Designing a minibinder for a deazaflavin-dependent nitroreductase

The binder covers a patch of helices, strands and loops on a deazaflavin-dependent nitroreductase from Actinomycetes, a surface that mixes hydrophobic side chains, exposed backbone and several arginines. The target sequence may be just one domain of the enzyme.

Target: MSMPGDIREINRSVIEEFRANGGVVTQLGLENTRVVLLTTTGVKTGLPRTTPLGCFEDGPGRVFVWASAMAAPAHPAWYRNLAANPRVTIELGTGSGTVEHYEAIATTAEGAERERLLGVLKEARPHIAAHQDRTDREIPVVVVEYRSQAT

Starting binder: FDFDKWIDEVTDSPRIRFIGKIFARLIKNNFPEKYLEEKILELKELFSEVINKGMPLSDVAEHVYLGREDPNDN

Backbone model:
């Protein structure tokens, strides 16, 4: 079996499993990770671009994601896309074998909200939070709001 | 540093070997060359924690894979 190493092929395989398996991904060791699919609008192309992300719950209809990409020296394209166009879609597993799709708004957290969410991240995933120490860019914390809490 | 040779030497787990080699190739294919040594050694440290300290493989996958993309995805 040839060893995959092309991120586009790997992401395609993960996305296919996510959608076919009710939002559960088992390949690559992901079986215990909360994975979501975020679709952004490409800044150059105007085309939809779907990226598997880890996410963290922050109340009903609200998650946050951290634009680290293993502390890469540049912001990932999906972050640059949502910074230019905050209208995104998010796909989430229900826990019951189905996937829900939502239109959502992606907002970069600032100030006290950023500090609060970084505290949540540091407590939950300290070695991921340490990515900030390995790059000079301020890694964005992005809040994705996909439904009102009033329901 | 030869991550593929190292991982084969330190564990007999086919799954850990396979996933580790995929992650090493992801790093080599998607980081600028000047960062490769640093990132591969970071990967070695993560897999050492899986093998020797019982860190869940899902923590490594979250660290290394999720949110990664083709850098030309604009």
């Amino acid at each position: 079996m040839s060893m995959p190493g092309d991120i586009r092929e790997i992401n395609r395989s993960v996305i296919e499993e996510f959608r076919a398996n009710g939002g559960v991904v088992t390949q690559l060791g992901l079986e215990n990770t909360r994975v979501v699919l975020l679709t952004t609008t490409g800044v150059k192309t105007g085309l939809p671009r779907t990226t598997p992300l880890g996410c963290f719950e922050d109340g009903p209809g609200r998650v946050f994601v951290w634009a680290s990409a293993m502390a890469a020296p540049a912001h990932p394209a999906w972050y640059r896309n949502l910074a230019a166009n905050p209208r995104v879609t998010i796909e989430l597993g229900t826990g019951s074998g189905t996937v829900e799709h939502y239109e959502a708004i992606a907002t970069t957290a600032e100030g006290a909200e950023r500090e609060r969410l970084l505290g949540v991240l540091k407590e939950a995933r300290p070695h991921i939070a340490a990515h900030q120490d390995r790059t000079d860019r301020e890694i964005p914390v992005v809040v994705v709001e996909y439904r009102s809490q009033a329901t | 540093f030869d991550f593929d040779k190292w991982i084969d030497e330190v564990t007999d787990s086919p799954r850990i070997r396979f996933i580790g080699k995929i992650f090493a190739r992801l790093i080599k294919n998607n980081f600028p060359e000047k960062y490769l040594e640093e990132k591969i050694l970071e990967l070695k440290e993560l897999f050492s924690e899986v093998i020797n300290k019982g860190m869940p493989l899902s923590d490594v996958a979250e660290h290394v894979y999720l949110g990664r993309e083709d850098p030309n995805d604009n």

The 74-residue binder meets this surface mainly with its second, third and fourth helices and its C-terminal tail. All structures and binding effects here are predictions from computer-built interfaces, not measurements. Every swap is in the binder, and each variant is made from, and compared with, the best design so far.

1. What does Arg68Met do in the tail? Arg68 lies against the target's Ile7 and Ala69, and its backbone hydrogen-bonds to the target's Asn11. Result: The variant is predicted to bind better, and Met68 is carried forward. Methionine keeps only the Ile7 contact, while the tail gains backbone hydrogen bonds to the target's Arg49 and Asn81. An uncharged, flexible chain probably suits the hydrophobic Ile7 better than arginine does.

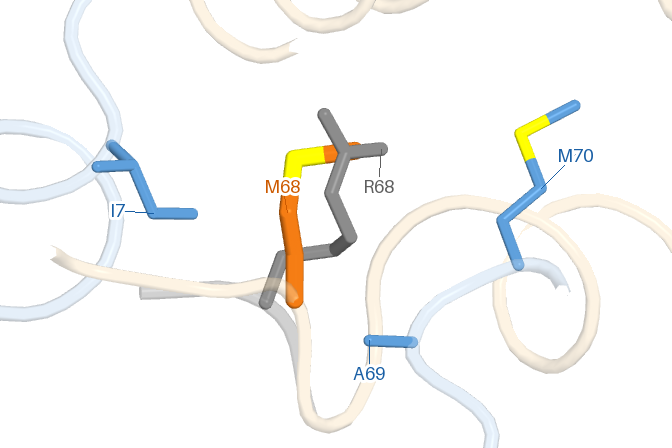
Arg68Met, with the old side chain gray, the new one orange, and the target's Ile7, Ala69 and Met70 blue. In every panel, a dashed line is a polar contact in that particular model; the discussion ignores those that don't recur across predictions.

2. What happens with Asn29Lys/Asn74Asp? Asn29, in the second helix, hydrogen-bonds to the backbone of the target's Gly5. The terminal Asn74 bonds to the target's Lys44, Thr45 and Arg80. Result: The pair is predicted to bind worse and is dropped. Lys29 only rests against Gly5, while Asp74 still bonds to Lys44 and Thr45 but not to Arg80. Either swap could be responsible.

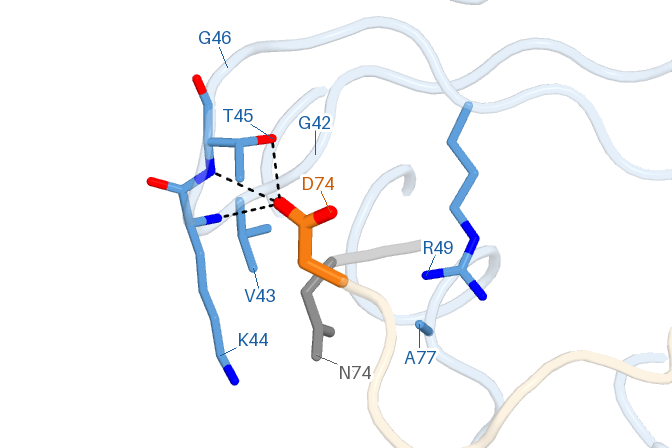
Asn74Asp with target residues including Lys44, Thr45 and Arg49.

3. How does Ile19Pro/Phe23Tyr fare? Both original residues sit in the second helix and press on the target's Leu28. Result: This variant is predicted to bind far worse. Tyr23 stays on Leu28 and hydrogen-bonds to its backbone, but Pro19 makes no lasting contact, and the binder's Tyr65 loses Leu28 too. Proline cannot donate a helix's backbone hydrogen bond, making it the likelier cause, though it is not tested alone.

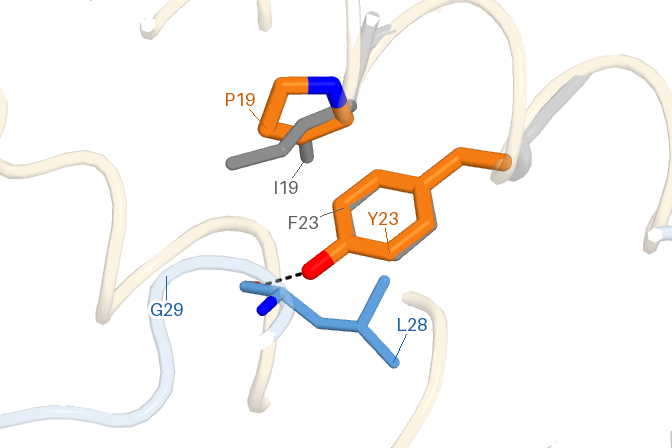
Ile19Pro/Phe23Tyr beside the target's Leu28 and Gly29.

4. What comes of Asn29Gln? It lengthens by one carbon the amide that bonds to the backbone of the target's Gly5. Result: The design is predicted to bind worse, so Asn29 stays. Gln29 touches Gly5 without the hydrogen bond, and the binder's Asn30 leaves the target's Ile7. In this setting, the shorter amide may fit the local geometry better.

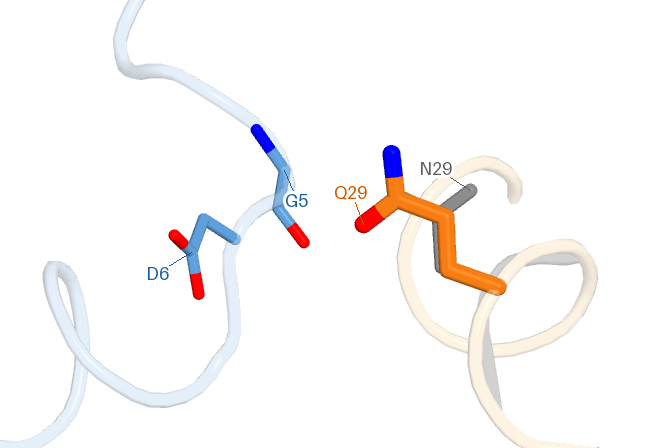
Asn29Gln near the target's Gly5 and Asp6.

5. What is the effect of Phe31Tyr? Phe31, in the loop after the second helix, sits against the target's Met70 and Ala72. Result: Predicted binding is about the same, and the swap is not kept. Tyr31 hydrogen-bonds to the Met70 backbone and touches the target's Pro73. The new polar contact may simply offset the packing given up.

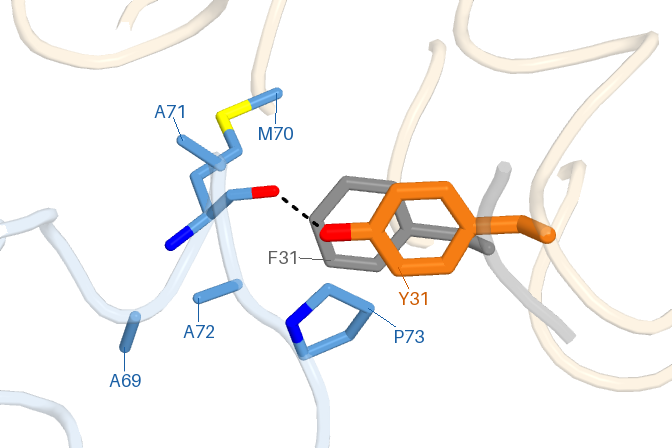
Phe31Tyr beside the target's loop from Ala69 to Pro73.

6. How does the tail respond to Gly67Tyr? The backbone of Gly67 hydrogen-bonds to the target's Pro52 backbone and to its Trp78. Result: The variant is predicted to bind far worse. Tyr67 reaches the target's Gly54, Phe56, Trp66 and Ile128 and pairs with the Ala69 backbone, but both original bonds are gone. The bulky ring probably forces the tail out of a close fit that glycine allows.

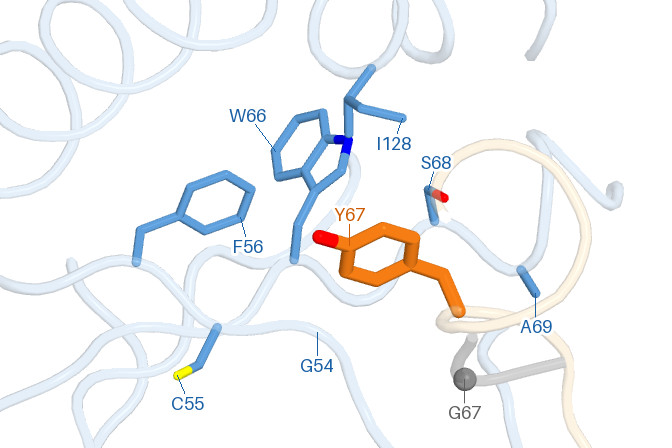
Gly67Tyr among target residues including Gly54, Phe56, Trp66, Ala69 and Ile128.

7. What follows from His63Thr in the fourth helix? His63 touches the target's Met70, Ile128 and His131, with a hydrogen bond to His131. Result: With threonine the design is predicted to bind better, and it becomes the best design so far. Thr63 touches only Ile128. The histidine ring may be an awkward fit here, but the contacts alone do not explain the gain.

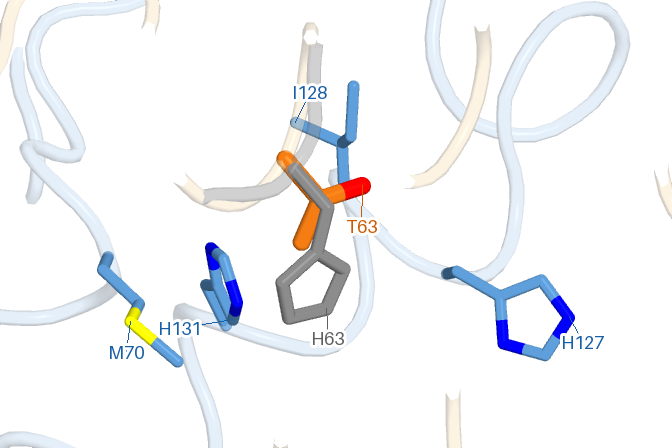
His63Thr with the target's Met70, His127, Ile128 and His131.

8. What does Glu69Phe do? Glu69, in the tail, lies on the target's Pro76 and hydrogen-bonds to the backbone of its Ala77. Result: The swap is predicted to make the design bind far worse. Phe69 turns to the target's Ile7, which the binder's Met68 and Asp70 no longer touch. A ring cannot replace the carboxylate's hydrogen bond, and it seems to displace its neighbors as well.

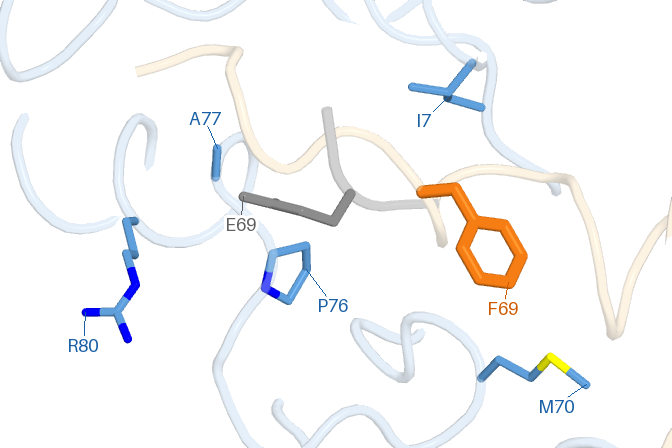
Glu69Phe with target residues including Ile7, Pro76 and Ala77.

9. How does Ile27Trp play out? Ile27, in the second helix, rests on the target's Met70. Result: This design is predicted to bind far worse. Trp27 still meets Met70, but the binder's Glu42 loses the target's Met70 and His131, and the binder's Asp59 loses its salt bridge to the target's Arg125. The large ring probably crowds the site and shifts the neighboring helices.

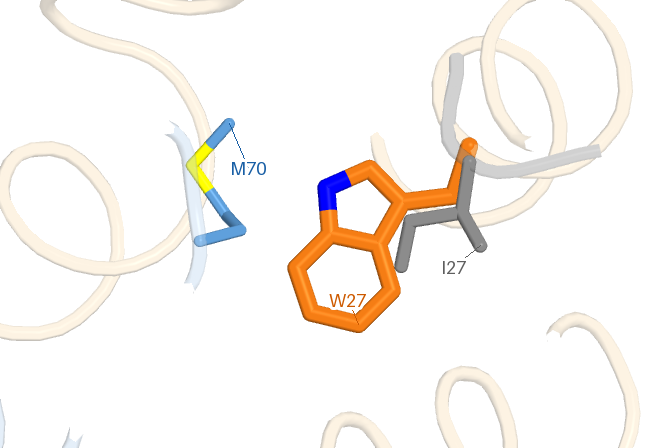
Ile27Trp beside the target's Met70.

10. What happens with Asp59His/Glu69Asp? Asp59, in the fourth helix, forms a salt bridge with the target's Arg125, and Glu69 meets the target's Pro76 and Ala77 backbone. Result: Together the swaps are predicted to make the design bind better, and both are carried forward. His59 lies against Arg125, Asp69 keeps the glutamate's contacts, and the binder's Glu62 gains a hydrogen bond to the target's Thr33. A shorter acid may hold the tail more firmly, but neither swap can be credited alone.

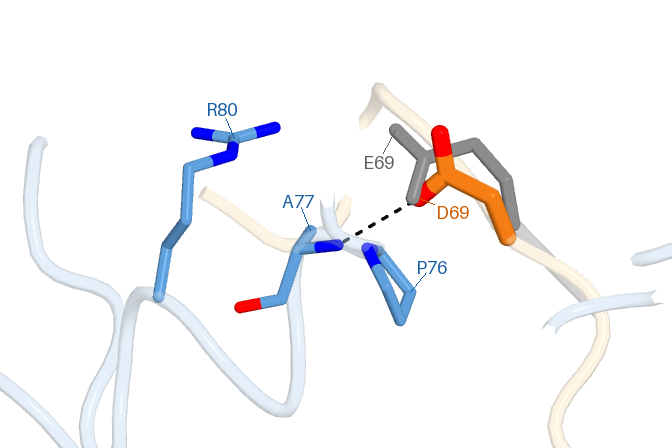
Glu69Asp near the target's Pro76, Ala77 and Arg80.

11. What does Asn29Gln do now that positions 59, 63 and 69 have changed? Asn29 still bonds to the backbone of the target's Gly5. Result: The prediction shows no real difference, and Asn29 is retained. Gln29 touches the target's Asp6, while the binder's Phe18 and Arg25 gain contacts with the target's Met1 and Pro4. These may make up for the lost bond, which suggests that the cost seen in variant 4 depends on context.

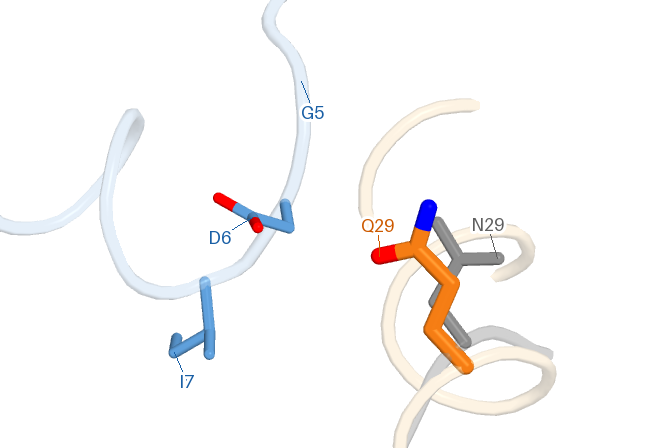
Asn29Gln near the target's Gly5, Asp6 and Ile7.

12. What is the effect of Phe18Arg/Glu49Leu? Phe18, in the second helix, covers the target's Met3, and Glu49, in the third, hydrogen-bonds to the target's His127. Result: The pair is predicted to bind about as well and is not adopted. Arg18 only grazes the target's Met3 and Pro4, and Leu49 rests on His127. Both positions look tolerant, although opposite effects could be canceling.

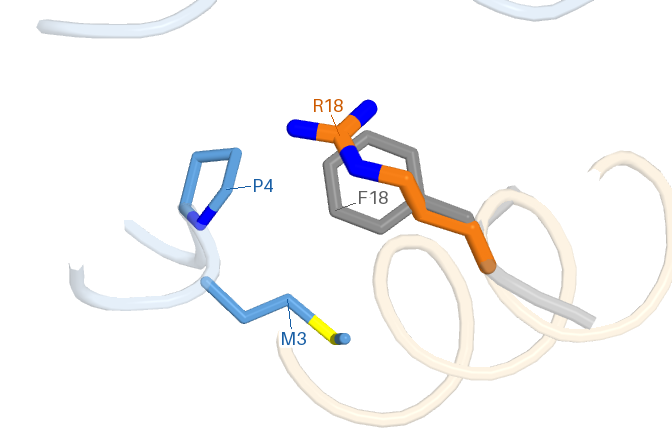
Phe18Arg beside the target's Met3 and Pro4.

13. How does Leu66Ile fare at the base of the tail? Leu66 nestles against the target's Leu30, Pro52 and Leu53. Result: Predicted binding is essentially unchanged, so Leu66 stays. Ile66 keeps Leu30 and Leu53 but leaves Pro52, as does the backbone of the binder's Gly67. Hydrophobic bulk seems to matter more here than exact branching, and the Pro52 hydrogen bond is apparently dispensable when the rest holds.

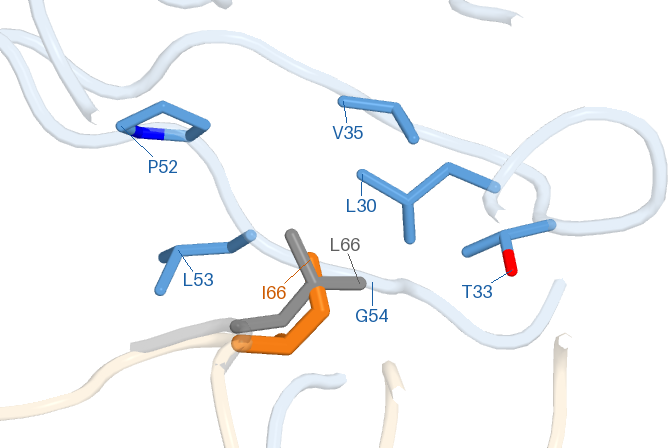
Leu66Ile among target residues including Leu30, Pro52 and Leu53.

14. What comes of Glu45Ala? Glu45, in the third helix, only brushes the target's Arg134. Result: The design is predicted to bind neither better nor worse, and the swap is set aside. Ala45 has no consistent target contact. An acid this loosely engaged probably contributes little, even near an arginine.

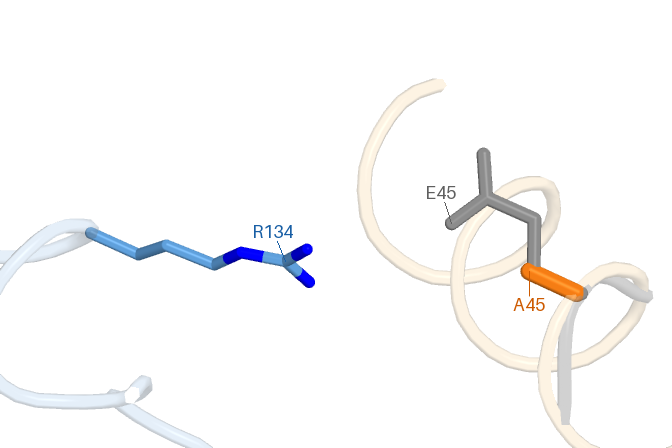
Glu45Ala near the target's Arg134.

15. What does Glu49His/Tyr65Glu do? Glu49 bonds to the target's His127. Tyr65, in the fourth helix, sits among the target's Ile7, Ile10, Val14, Leu28 and Leu30 and hydrogen-bonds to its Asn11. Result: The variant is predicted to bind worse. His49 has no stable contact, and Glu65 keeps only Ile10. Since position 49 accepts leucine in variant 12, the likelier cause is a charge replacing the ring in a hydrophobic pocket, though that swap is not isolated.

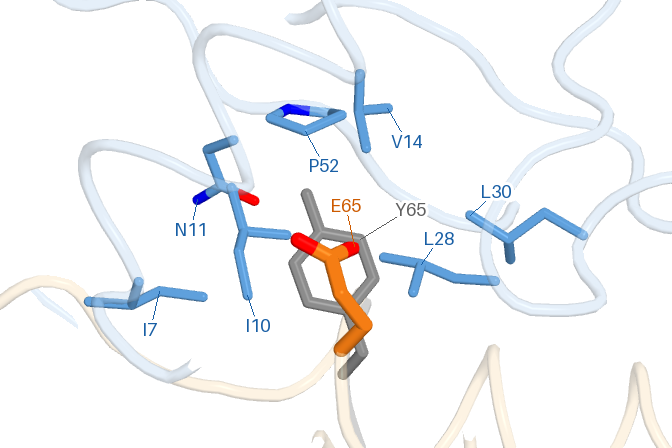
Tyr65Glu among target residues including Ile7, Ile10, Asn11, Val14, Leu28 and Leu30.

16. What follows from Ser58Thr? Ser58, in the fourth helix, makes only glancing contact with the target's Gly29, Asn32 and Thr33. Result: The two versions are predicted to bind about equally, and Ser58 remains. Thr58 touches Asn32 and hydrogen-bonds to Thr33 and the Gly29 backbone. Such bonds may do little more than replace bonds to water.

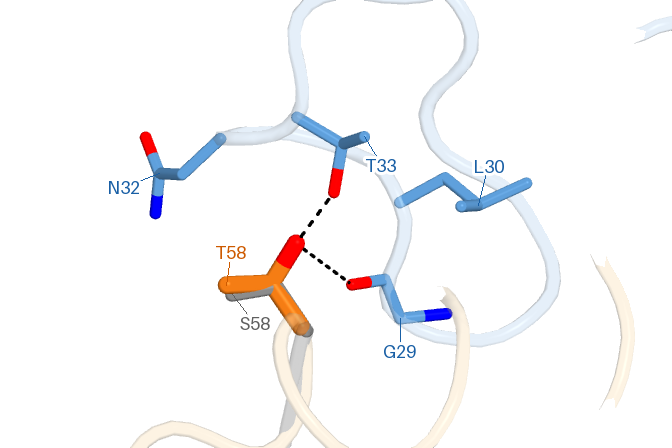
Ser58Thr with the target's Gly29, Leu30, Asn32 and Thr33.

17. How does Thr63Glu compare? Thr63 touches the target's Ile128. Result: Predicted binding holds level, and threonine is kept. Glu63 retains Ile128, hydrogen-bonds to the target's His131 and forms a salt bridge with its Arg134, but the binder's Glu42 loses the target's Met70 and His131. The two acids may compete for the same partners, leaving no net gain.

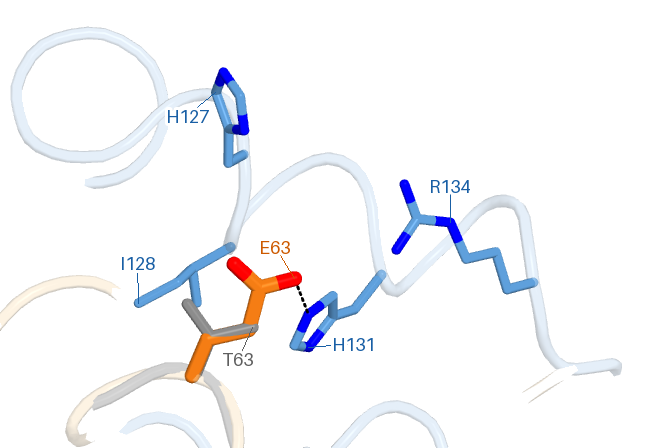
Thr63Glu with the target's His127, Ile128, His131 and Arg134.

18. What happens with Glu38His? Glu38, in the third helix, is only just in reach of the target's Arg134. Result: There is no clear change in predicted binding, and the swap is not taken up. His38 makes no persistent contact. Like position 45, this one probably lies too far toward the rim to matter much.

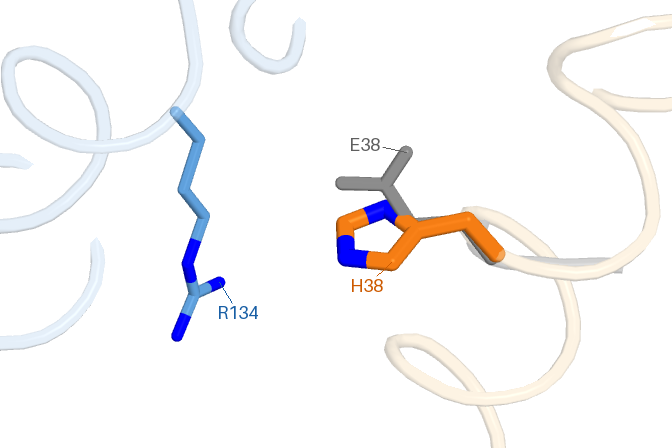
Glu38His near the target's Arg134.

The best design overall is variant 10, which carries Asp59His/His63Thr/Arg68Met/Glu69Asp. It is predicted to bind far better than the starting design, and its interface is modeled with confidence.

Final binder: FDFDKWIDEVTDSPRIRFIGKIFARLIKNNFPEKYLEEKILELKELFSEVINKGMPLSHVAETVYLGMDDPNDN

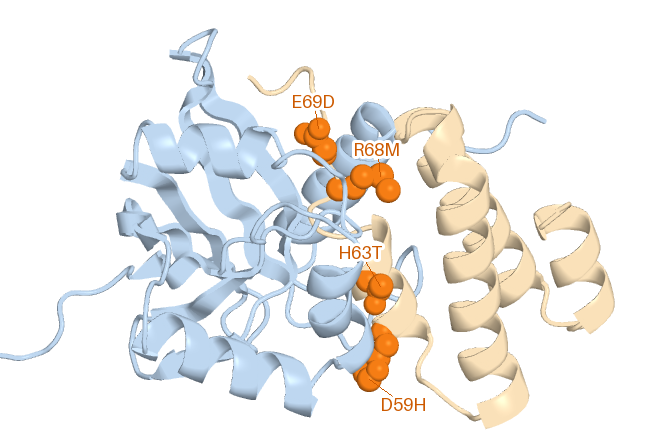
The final complex, with the target pale blue, the binder pale orange and the side chains that differ from the start shown as orange spheres.

What does this target want from a binder? The predictions favor hydrophobic cover for the target's Ile7, Ile10, Leu28 and Leu30, supplied by the binder's Ile19, Ile22, Phe23, Leu26, Tyr65, Met68 and a leucine or isoleucine at 66. Some of these are never swapped, so their roles rest on modeled contacts alone. Against the target's Met70, a medium-sized residue such as Ile27 is preferred.

In the binder's tail, the predictions favor glycine at 67, methionine over arginine at 68, and an acid at 69 to meet the target's Ala77 backbone, with Asp69 doing well alongside His59. Binder position 63 does well with threonine or glutamate against the target's Ile128, and asparagine is the safest choice tried at 29. The binder's Glu42 and Glu62 supply salt bridges to the target's Arg134 and Arg125, while binder positions 31, 38, 45 and 58 tolerate the swaps tried.

The predictions argue against large rings at binder positions 27, 67 and 69 and, less certainly, against proline at 19 or an acid at 65. They favor keeping the hydrophobic core and the fit of the tail over simply adding polar contacts.